Our target is the HTH araC/xylS-type domain-containing protein from Phyllobacteriaceae.

Target sequence: MRLKGDGLLKRIFATIRRRDPPASDRAREVMTRHIFDLTALVLDGFARGGGKRKDKGIAAARLKLIKQDILERLHDPGLHIDAVARRQGVTPRYIQRLFESEGTTFSDFVRGSRLDLAYRLLHERDLVSTTIATIAYDAGFSDISSFNRAFRRRFELTPSEVRARLLAG

Starting binder, a nanobody, with residues counted straight along the chain: QVQLVETGGGLVQPGGSLKLSCAASGSISSFHFVGWYRQAPGKQRELVATMLQSGSTYSEDSVKGRFTISRDNAKNTVYLQMNSLKPEDTAVYYCNARRVNDRRVDYWGQGTQVTVSS

Co-folded model of the target and the binder:
């Protein structure tokens, strides 16, 4: 029965057994991740038993996958909610609802994550000779002025000040 | 867990060329950095060239114009084309893949020897 966890587990295992071995390491990694995530969703829903708790568990798992998708693609200035929705098999409206349940938005999460990435890139000694504009581009920003303002707002230091303090330490 | 295996090292005369390959056991497209480091005897490991997810590349000044980093995400492989080799390029060359999300995580290969001598 598709509505019961046992039925879903049977479908997952049947899918695994019918597929040829993955053709590449990338395909193997993707398949392994999907199987693990689906299994975790089924086990969580089965153990909980209730519809509303099951729905909350699925929503949390989906949001985790959505965040992972975003974090893997921060460098891409074309990262948009429509593309994430398409890859994750959900609607953009559903993604927005998931972020709203955590008190934030898709756009705020992306911007904050990009600022955090830029902060970490500034800590890389291998990049000490690069420009701040290059760091901003590598973190997914397209406008250096807006990056500098947002960075200072978040960290209360400019990117140059952060780099200078780390190199002096 | 990702494993990295370098190939393509060897003995070459000054002015010669080598192409190093680094095969990864998993996807490299999600790493913030993929690249090459080298360590000569008695020296610390140093950056040779690295590539960010954006495609931006950074190289040590001494290899600019001579070494080119590239990658093939479909094959999970990183390359280093080394031209105009000099004796000072003699070192063990290591492949690196790095994530800098919540914590810095590095994966290293075992290294491949490059020897440039007349």
């Amino acid at each position: 029965m598709r509505l019961k966890g046992d039925g879903l587990l049977k479908r997952i295992f049947a899918t695994i057994r019918r597929r040829d071995p993955p053709a590449s390491d990338r395909a193997r990694e993707v398949m392994t991740r999907h199987i693990f995530d689906l299994t975790a969703l089924v086990l969580d829903g089965f153990a909980r038993g209730g519809g509303k708790r099951k729905d909350k568990g699925i929503a949390a798992a989906r949001l985790k996958l959505i965040k992972q998708d975003i974090l893997e693609r921060l460098h891409d200035p074309g990262l948009h909610i429509d593309a994430v929705a398409r890859r994750q098999g959900v609607t953009p409206r559903y993604i927005q609802r998931l972020f709203e349940s955590e008190g934030t938005t898709f756009s705020d999460f992306v911007r904050g994550s990009r600022l955090d990435l830029a902060y970490r890139l500034l800590h890389e000694r291998d990049l000490v000779s690069t420009t701040i504009a290059t760091i901003a581009y590598d973190a997914g920003f397209s406008d250096i002025s807006s990056f500098n303002r947002a960075f200072r707002r978040r960290f209360e230091l400019t990117p140059s000040e952060v780099r200078a303090r780390l190199l002096a330490g | 867990q990702v494993q990295l295996v370098e190939t393509g090292g060897g003995l070459v005369q000054p002015g010669g060329s080598l192409k190093l390959s680094c095969a990864a056991s998993g996807s490299i497209s999600s790493f913030h950095f993929v690249g090459w480091y080298r360590q000569a005897p008695g020296k610390q490991r140093e950056l040779v060239a690295t590539m960010l997810q954006s495609g931006s590349t950074y190289s040590e000044d001494s290899v600019k114009g001579r070494f080119t980093i590239s990658r093939d995400n479909a094959k999970n492989t990183v390359y280093l084309q080394m031209n105009s080799l000099k004796p000072e390029d003699t070192a063990v060359y290591y492949c690196n893949a790095r994530r800098v999300n919540d914590r810095r995580v590095d994966y290293w290969g075992q290294g491949t020897q490059v020897t440039v001598s007349s």

Every structure and every outcome I describe is computed, inferred from a structure prediction model rather than measured.

## Design 1: CDR1 and CDR3

The mutations are serine 27 to aspartate, in CDR1, and asparagine 101 to aspartate, in CDR3. Ser27 has no steady contact with the target. Asn101 makes a backbone hydrogen bond to the target's Arg120.

This pair likely makes the nanobody a much looser binder than the incumbent, which stays. The model no longer settles on a placement, so there are no new contacts to read. One possible reason is that the target's surface here is rich in acids, and we have added two negative charges.

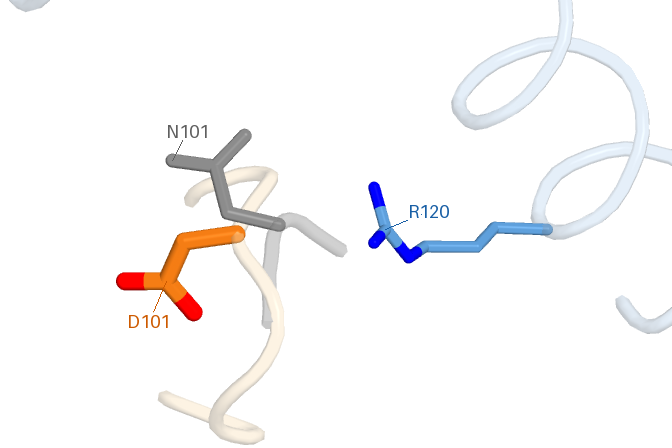
Asparagine 101 to aspartate, old side chain in gray and new one in orange, with the target's Arg120 in blue. Only one of the repeated predictions is pictured each time, with dashes for its possible hydrogen bonds; the discussion ignores those that don't recur across predictions.

## Design 2: CDR1 and CDR2

Now phenylalanine 33 to glutamate, in CDR1, with leucine 52 to isoleucine, in CDR2. Phe33 lies against the target's Leu121, Glu124 and Leu127. Leu52 touches Leu127 and Asp138.

The double mutation is expected to lower affinity for the target sharply, and the incumbent holds. Again the predicted placement falls apart. The glutamate is the likelier problem: it brings a negative charge to a greasy patch that already has an acid beside it. Still, the two changes came together.

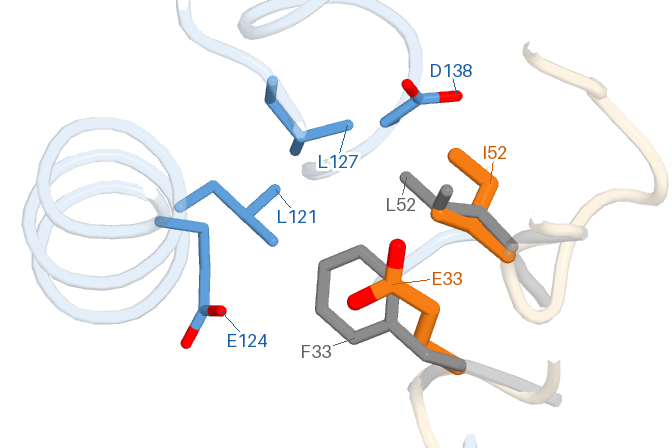
Phenylalanine 33 to glutamate and leucine 52 to isoleucine, with the target's Leu121, Glu124, Leu127 and Asp138.

## Design 3: two positions in CDR2

Here we have serine 54 to threonine and serine 56 to asparagine. Both serines hydrogen-bond to the target's Asp138, and Ser54 also rests against it.

Once both are introduced, the predicted interaction between this binder and the target strengthens. This is the new incumbent. Thr54 and Asn56 keep their hydrogen bonds to Asp138, and both now touch Tyr137. Nearby, the binder's Gln53 gains a hydrogen bond to His75. Probably the slightly larger side chains cover more of the target without giving up their polarity.

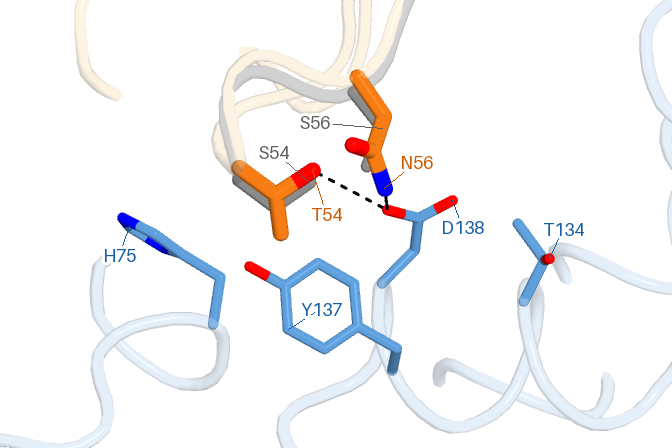
Serine 54 to threonine and serine 56 to asparagine, near the target's His75, Thr134, Tyr137 and Asp138.

## Design 4: two positions in CDR3

Next, valine 100 to leucine and arginine 103 to glycine. Val100 packs against the target's Arg120 and makes a backbone hydrogen bond to it. Arg103 has no steady contact.

Basically, this pair pushes predicted binding nowhere, and the incumbent stays. Leu100 keeps the backbone bond and reaches further, to Leu117, Leu121 and Glu124, while Gly103 touches nothing steadily. The contacts don't say why that extra greasy reach earns nothing.

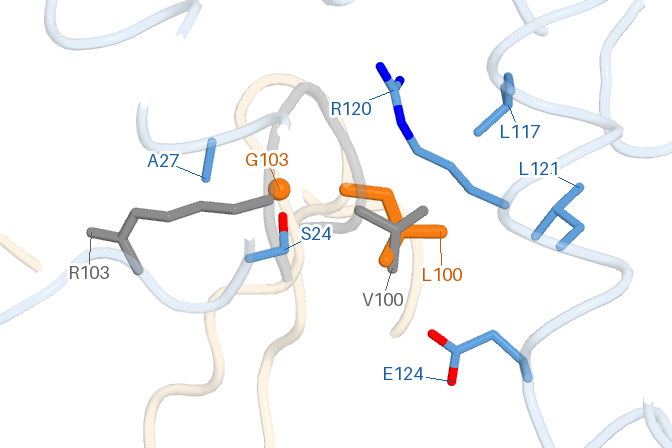
Valine 100 to leucine and arginine 103 to glycine, with the target's Leu117, Arg120, Leu121 and Glu124 among the residues drawn.

## Design 5: CDR1 and CDR2

We try phenylalanine 33 to leucine with asparagine 56 to arginine. Phe33 still sits on the target's Leu121, Glu124 and Leu127. Asn56 touches Tyr137 and hydrogen-bonds to Asp138.

Entry: phenylalanine 33 to leucine, asparagine 56 to arginine — predicted effect: strongly unfavorable for binding. The incumbent is unchanged, and the model finds no reliable placement. Charge alone doesn't explain it, since an arginine near Asp138 ought to be attracted. We can't tell which mutation does the damage.

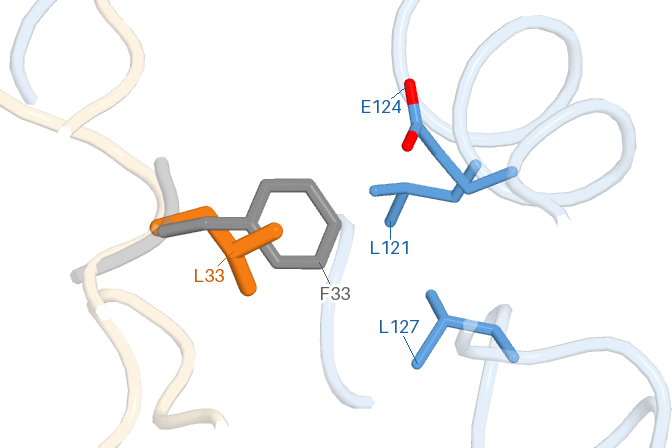
Phenylalanine 33 to leucine, with the target's Leu121, Glu124 and Leu127.

## Design 6: neighbors in CDR3

The mutations are asparagine 101 to tyrosine and aspartate 102 to isoleucine. Asn101 offers its backbone bond to the target's Arg120. Asp102 only grazes that same arginine.

Following this pair, the modelled complex with the target is more stable, and we have a new incumbent. Tyr101 now packs among Leu71, Leu74, Ser113, Asp116 and Leu117, with a hydrogen bond to Asp116. Ile102 touches Leu71 and takes over a backbone bond to Arg120. Tyrosine plausibly suits this spot because its ring likes the leucines and its hydroxyl likes the acid.

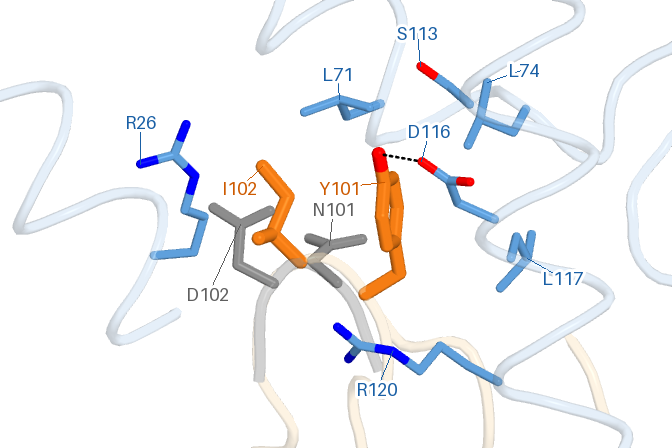
Asparagine 101 to tyrosine and aspartate 102 to isoleucine, with Leu71, Leu74, Ser113, Asp116, Leu117 and Arg120 among the target residues drawn.

## Design 7: away from the contact surface

Arginine 99 to tyrosine and tyrosine 107 to phenylalanine, both in CDR3. Neither old residue has a steady contact with the target.

The two together likely make the nanobody a looser binder than the incumbent, which we keep. The new side chains touch nothing steadily either, but their neighbors move. Tyr101 trades its hydrogen bond to the target's Asp116 for one to Ser113, Val100 loses its backbone bond to Arg120, and Ile102 leaves Leu71. Perhaps these positions help shape the loop, though the contacts can't prove it.

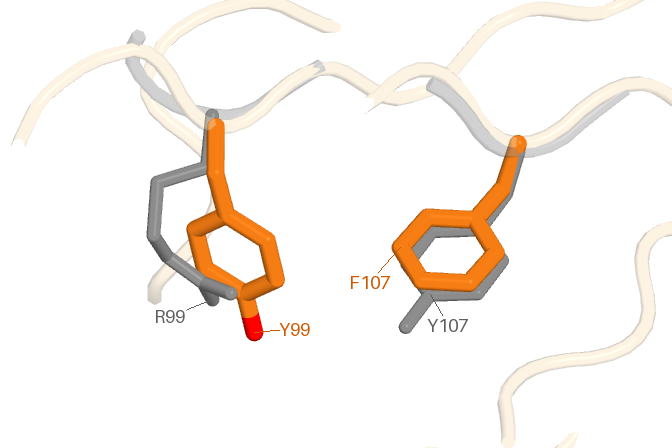
Arginine 99 to tyrosine and tyrosine 107 to phenylalanine, with no target residue close enough to be drawn.

## Design 8: CDR2 and CDR3

Two familiar changes in a new pairing: asparagine 56 to arginine and valine 100 to leucine. Asn56 contacts and hydrogen-bonds to the target's Asp138. Val100 touches Arg120 and Glu124 and holds its backbone bond to Arg120.

The pair is expected to lower affinity for the target, so the incumbent stays. Arg56 does form a salt bridge with Asp138, and it touches Thr134. Leu100 keeps its backbone bond and adds Leu117 and Leu121. But Thr54 loses its hydrogen bond to Asp138, and Gln53 its bond to His75. The new charge pair may simply cost its neighbors too much.

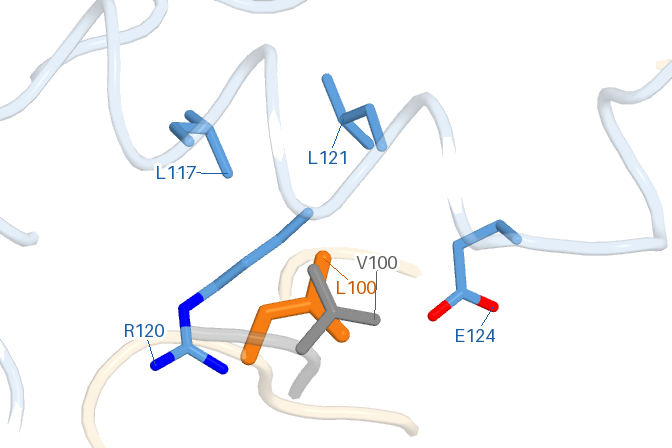
Valine 100 to leucine, with the target's Leu117, Arg120, Leu121 and Glu124.

## Design 9: CDR2 and CDR3 again

Threonine 54 to tyrosine, and tyrosine 101 to serine. Thr54 rests on the target's Tyr137 and Asp138 and hydrogen-bonds to the latter. Tyr101 fills the patch around Leu71, Leu74 and Leu117 and bonds to Asp116.

Once these are introduced, the predicted interaction between this binder and the target weakens badly. The incumbent survives. The nanobody lands in a different pose: Tyr54 meets Arg33, Phe36 and Asp37, and Ser101 has no steady contact. Serine is too small to replace the lost ring, which may be part of the story, but Tyr54 changed too.

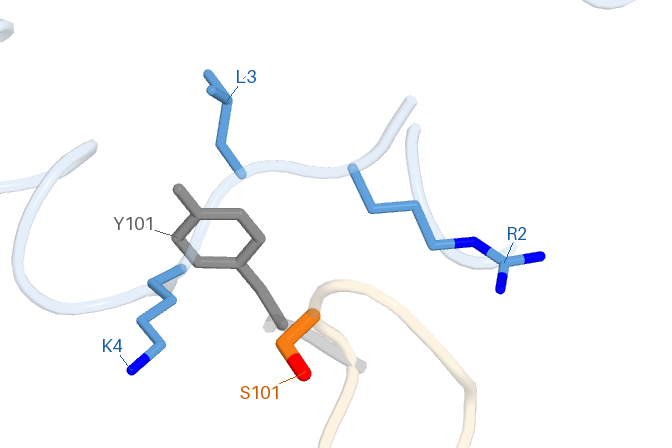
Tyrosine 101 to serine, with the target's Arg2, Leu3 and Lys4 drawn.

## Design 10: CDR1 and CDR3

Phenylalanine 33 to tyrosine, with arginine 98 to tryptophan. Phe33 has its usual three neighbors, the target's Leu121, Glu124 and Leu127. Arg98 forms salt bridges with Glu124 and Asp126.

Basically, this combination pushes predicted binding a long way downward, and the incumbent stays. The pose shifts. Trp98 packs on Leu121, Glu124 and Leu127, while Tyr33 is left with only a glancing touch on Leu127. Tryptophan has plenty of surface but no charge to offer two acids, which is a likely part of the loss.

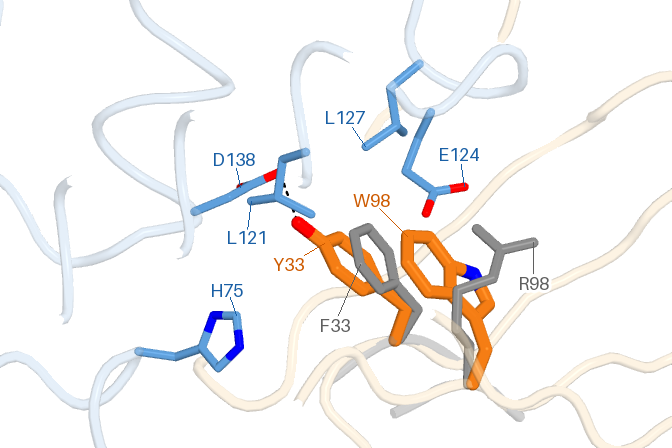
Arginine 98 to tryptophan and phenylalanine 33 to tyrosine, with the target's His75, Leu121, Glu124, Leu127 and Asp138.

## Design 11: CDR1 and CDR2

Phenylalanine 33 to leucine returns, now with tyrosine 58 to lysine. Phe33 is as before. Tyr58 packs on the target's Leu127 and Thr130 and hydrogen-bonds to Asp138.

Entry: phenylalanine 33 to leucine, tyrosine 58 to lysine — predicted effect: favorable for binding. It becomes the incumbent. Leu33 keeps only Leu127, and Lys58 touches Ser129. The pose shifts, and Gln53 and Thr54 both gain backbone bonds to Asp138, while Asn56 loses its own bond there. Lysine's positive charge may suit this acidic neighborhood, but the contact changes don't settle it.

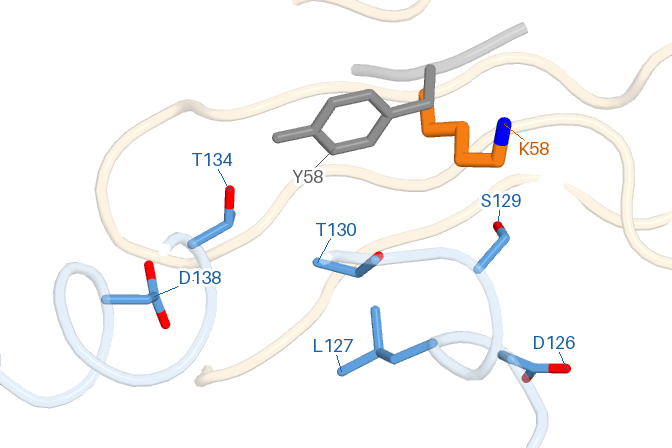
Tyrosine 58 to lysine, with Asp126, Leu127, Ser129, Thr130, Thr134 and Asp138 of the target.

## Design 12: CDR2 and CDR3

Threonine 54 to isoleucine and arginine 103 to isoleucine. Thr54 now touches the target's His75, Tyr137 and Asp138, and bonds to Asp138 through both side chain and backbone. Arg103 just brushes Asp37 and Arg120.

Following this pair, the modelled complex with the target is about equally stable, so the incumbent is kept. Ile54 gives up the side-chain bond and His75 but keeps the rest. Ile103 finds Ile12. Presumably the remaining packing makes up for the lost polarity.

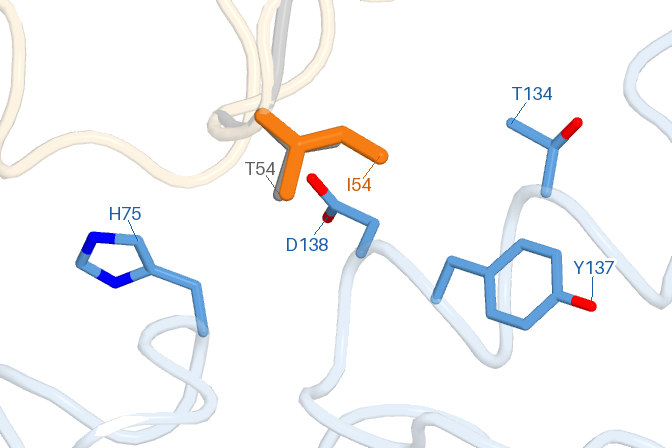
Threonine 54 to isoleucine, with the target's His75, Thr134, Tyr137 and Asp138.

## Design 13: CDR2 and CDR3

Threonine 50 to histidine and arginine 104 to lysine. Thr50 hardly meets the target's Asp126. Arg104 has a salt bridge with Glu124.

This likely makes the nanobody neither a tighter nor a looser binder than the incumbent, which remains. His50 gains a hydrogen bond to the backbone of Asp126, and Lys104 keeps the salt bridge. For position 104 that makes sense, since lysine carries the same charge.

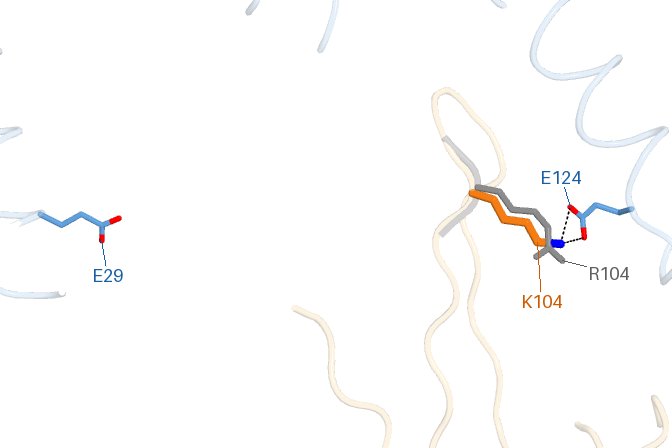
Arginine 104 to lysine, with the target's Glu29 and Glu124.

## Design 14: two positions in CDR2

Threonine 50 to valine and leucine 52 to lysine. Thr50 is still a marginal contact at Asp126. Leu52 sits against the target's Leu127 and Asp138.

The pair is expected to lower affinity for the target severely, and the incumbent stands. The model can't place the nanobody with any confidence. Lysine could in principle answer Asp138, but it is a poor substitute for a greasy side chain against Leu127, and that is my best guess.

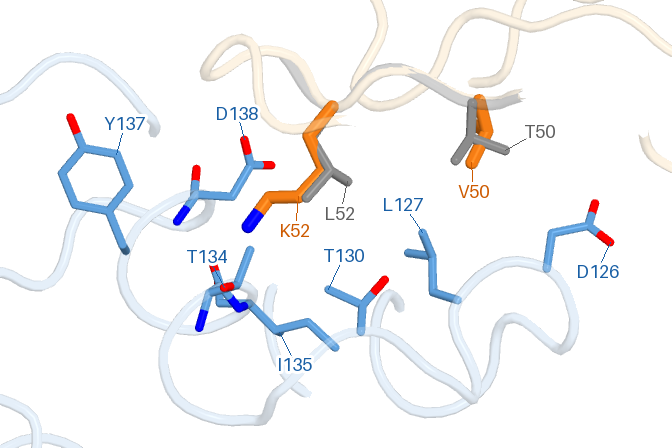
Leucine 52 to lysine and threonine 50 to valine, with Asp126, Leu127 and Asp138 among the target residues drawn.

## Design 15: CDR2 and CDR3

Leucine 52 to arginine, with valine 100 to leucine. Leu52 has the same two neighbors. Val100 touches the target's Arg120, Leu121 and Glu124 and holds the backbone bond to Arg120.

Once both are in, the predicted interaction between this binder and the target weakens greatly, so nothing is carried forward. Arg52 does reach a salt bridge with Asp138 and still touches Leu127. But the pose shifts, and the backbone bonds from Gln53, Thr54 and position 100 all disappear. One new charge pair probably can't repay all that.

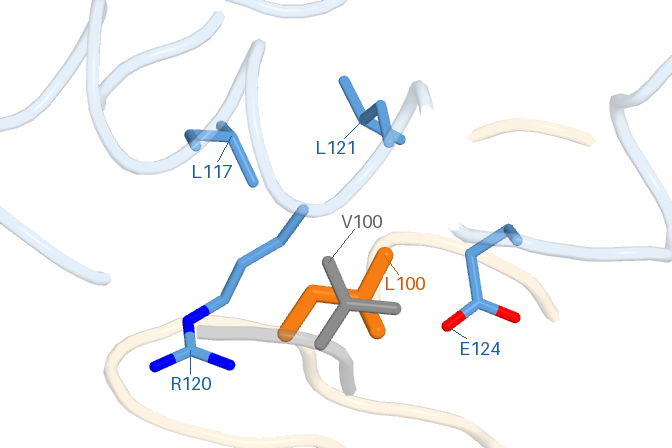
Valine 100 to leucine, with the target's Leu117, Arg120, Leu121 and Glu124.

## Design 16: two positions in CDR3

Valine 100 to leucine once more, now with isoleucine 102 to valine. Val100 is as we just left it. Ile102 packs on the target's Leu71 and makes a backbone bond to Arg120.

Basically, this pushes predicted binding nowhere, and the incumbent stays. Leu100 keeps every contact Val100 had. Val102 keeps its backbone bond and touches Leu38 instead of Leu71. These are close relatives in size and greasiness, so a flat result is no great surprise.

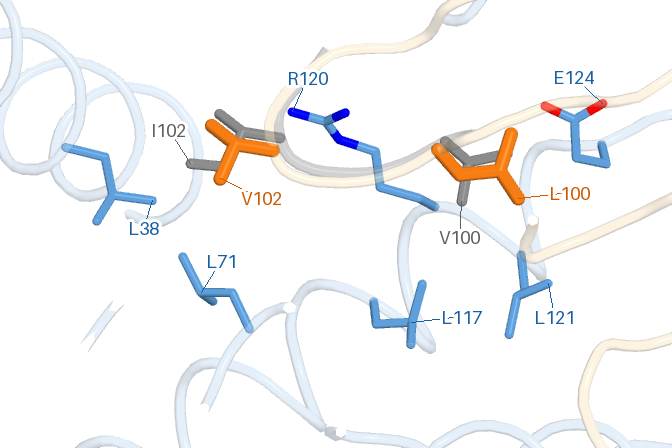
Valine 100 to leucine and isoleucine 102 to valine, with Leu38, Leu71, Leu117, Arg120, Leu121 and Glu124 of the target.

## Design 17: CDR1 and CDR3

Leucine 33 to methionine and arginine 98 to asparagine. Leu33 packs on the target's Leu127. Arg98 holds its salt bridges with Glu124 and Asp126.

Entry: leucine 33 to methionine, arginine 98 to asparagine — predicted effect: strongly unfavorable for binding. The incumbent is untouched, and no trustworthy placement emerges. Asparagine has no charge to set against those two acids, which is the plainest suspect, though methionine came along with it.

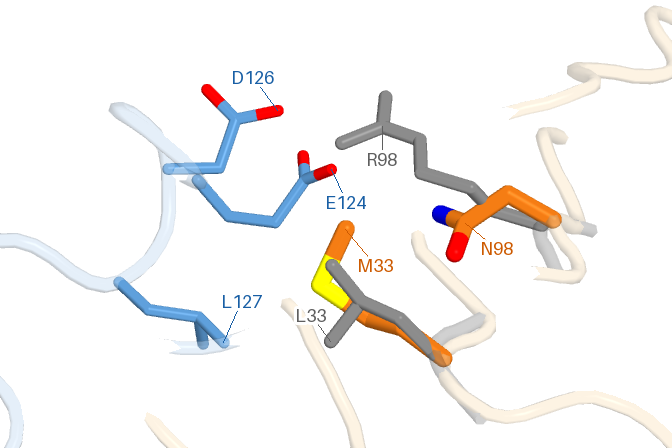
Arginine 98 to asparagine and leucine 33 to methionine, with the target's Glu124, Asp126 and Leu127.

## Design 18: CDR2 and CDR3

Threonine 54 to leucine and arginine 104 to tyrosine. Thr54 has its packing on the target's His75, Tyr137 and Asp138 and its two kinds of bond to Asp138. Arg104 has its salt bridge with Glu124.

Following these mutations, the complex with the target is predicted to be about equally stable, and the incumbent stays. Leu54 loses only the side-chain bond. Tyr104 barely reaches Glu124, so that salt bridge appears to be worth little here, unless Leu54 is quietly compensating.

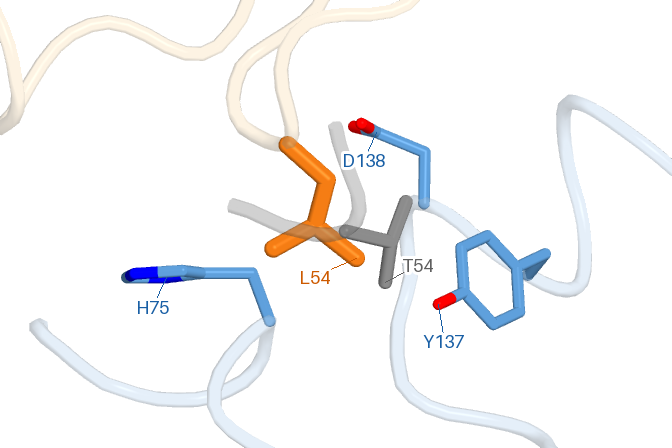
Threonine 54 to leucine, with the target's His75, Tyr137 and Asp138.

## Where we end up

The overall best is the incumbent from design 11. It differs from the start by leucine 33, threonine 54, asparagine 56, lysine 58, tyrosine 101 and isoleucine 102, and it is predicted to bind far better.

Final binder sequence: QVQLVETGGGLVQPGGSLKLSCAASGSISSFHLVGWYRQAPGKQRELVATMLQTGNTKSEDSVKGRFTISRDNAKNTVYLQMNSLKPEDTAVYYCNARRVYIRRVDYWGQGTQVTVSS

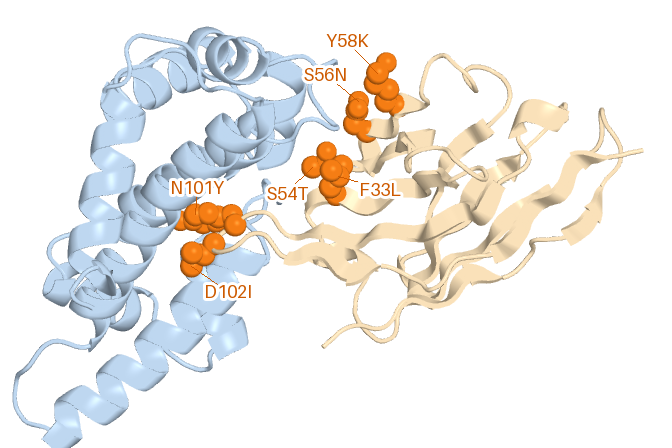
The whole final complex, target in pale blue and binder in pale orange, with the side chains that differ from the start as orange spheres.

## What this target wants from a binder

The predictions favor a nanobody with a few firm anchors. Position 101 wants a large aromatic with a hydroxyl: tyrosine fills the leucine patch and meets Asp116, while the pairs carrying aspartate or serine there fare far worse. Position 98 wants to stay arginine, facing Glu124 and Asp126; tryptophan and asparagine both appear in heavily losing pairs. Position 52 wants leucine. Isoleucine, lysine and arginine all come with large predicted losses, even when arginine finds Asp138, though each had a partner.

Position 33 favors something greasy, and leucine works alongside lysine 58. Glutamate, tyrosine and methionine sit in losing pairs, so their own share is uncertain. Position 54 takes threonine, isoleucine or leucine about equally, provided the backbone bond to Asp138 survives; tyrosine coincides with a lost pose. At 56, avoid arginine: it loses twice, with partners that are tolerated elsewhere.

Other places are forgiving. Position 100 accepts valine or leucine, 102 accepts isoleucine or valine, and 104 seems to tolerate lysine and even tyrosine. Finally, be wary of judging by contacts alone: several designs gain a salt bridge or more greasy surface and are still predicted to bind no better, or worse.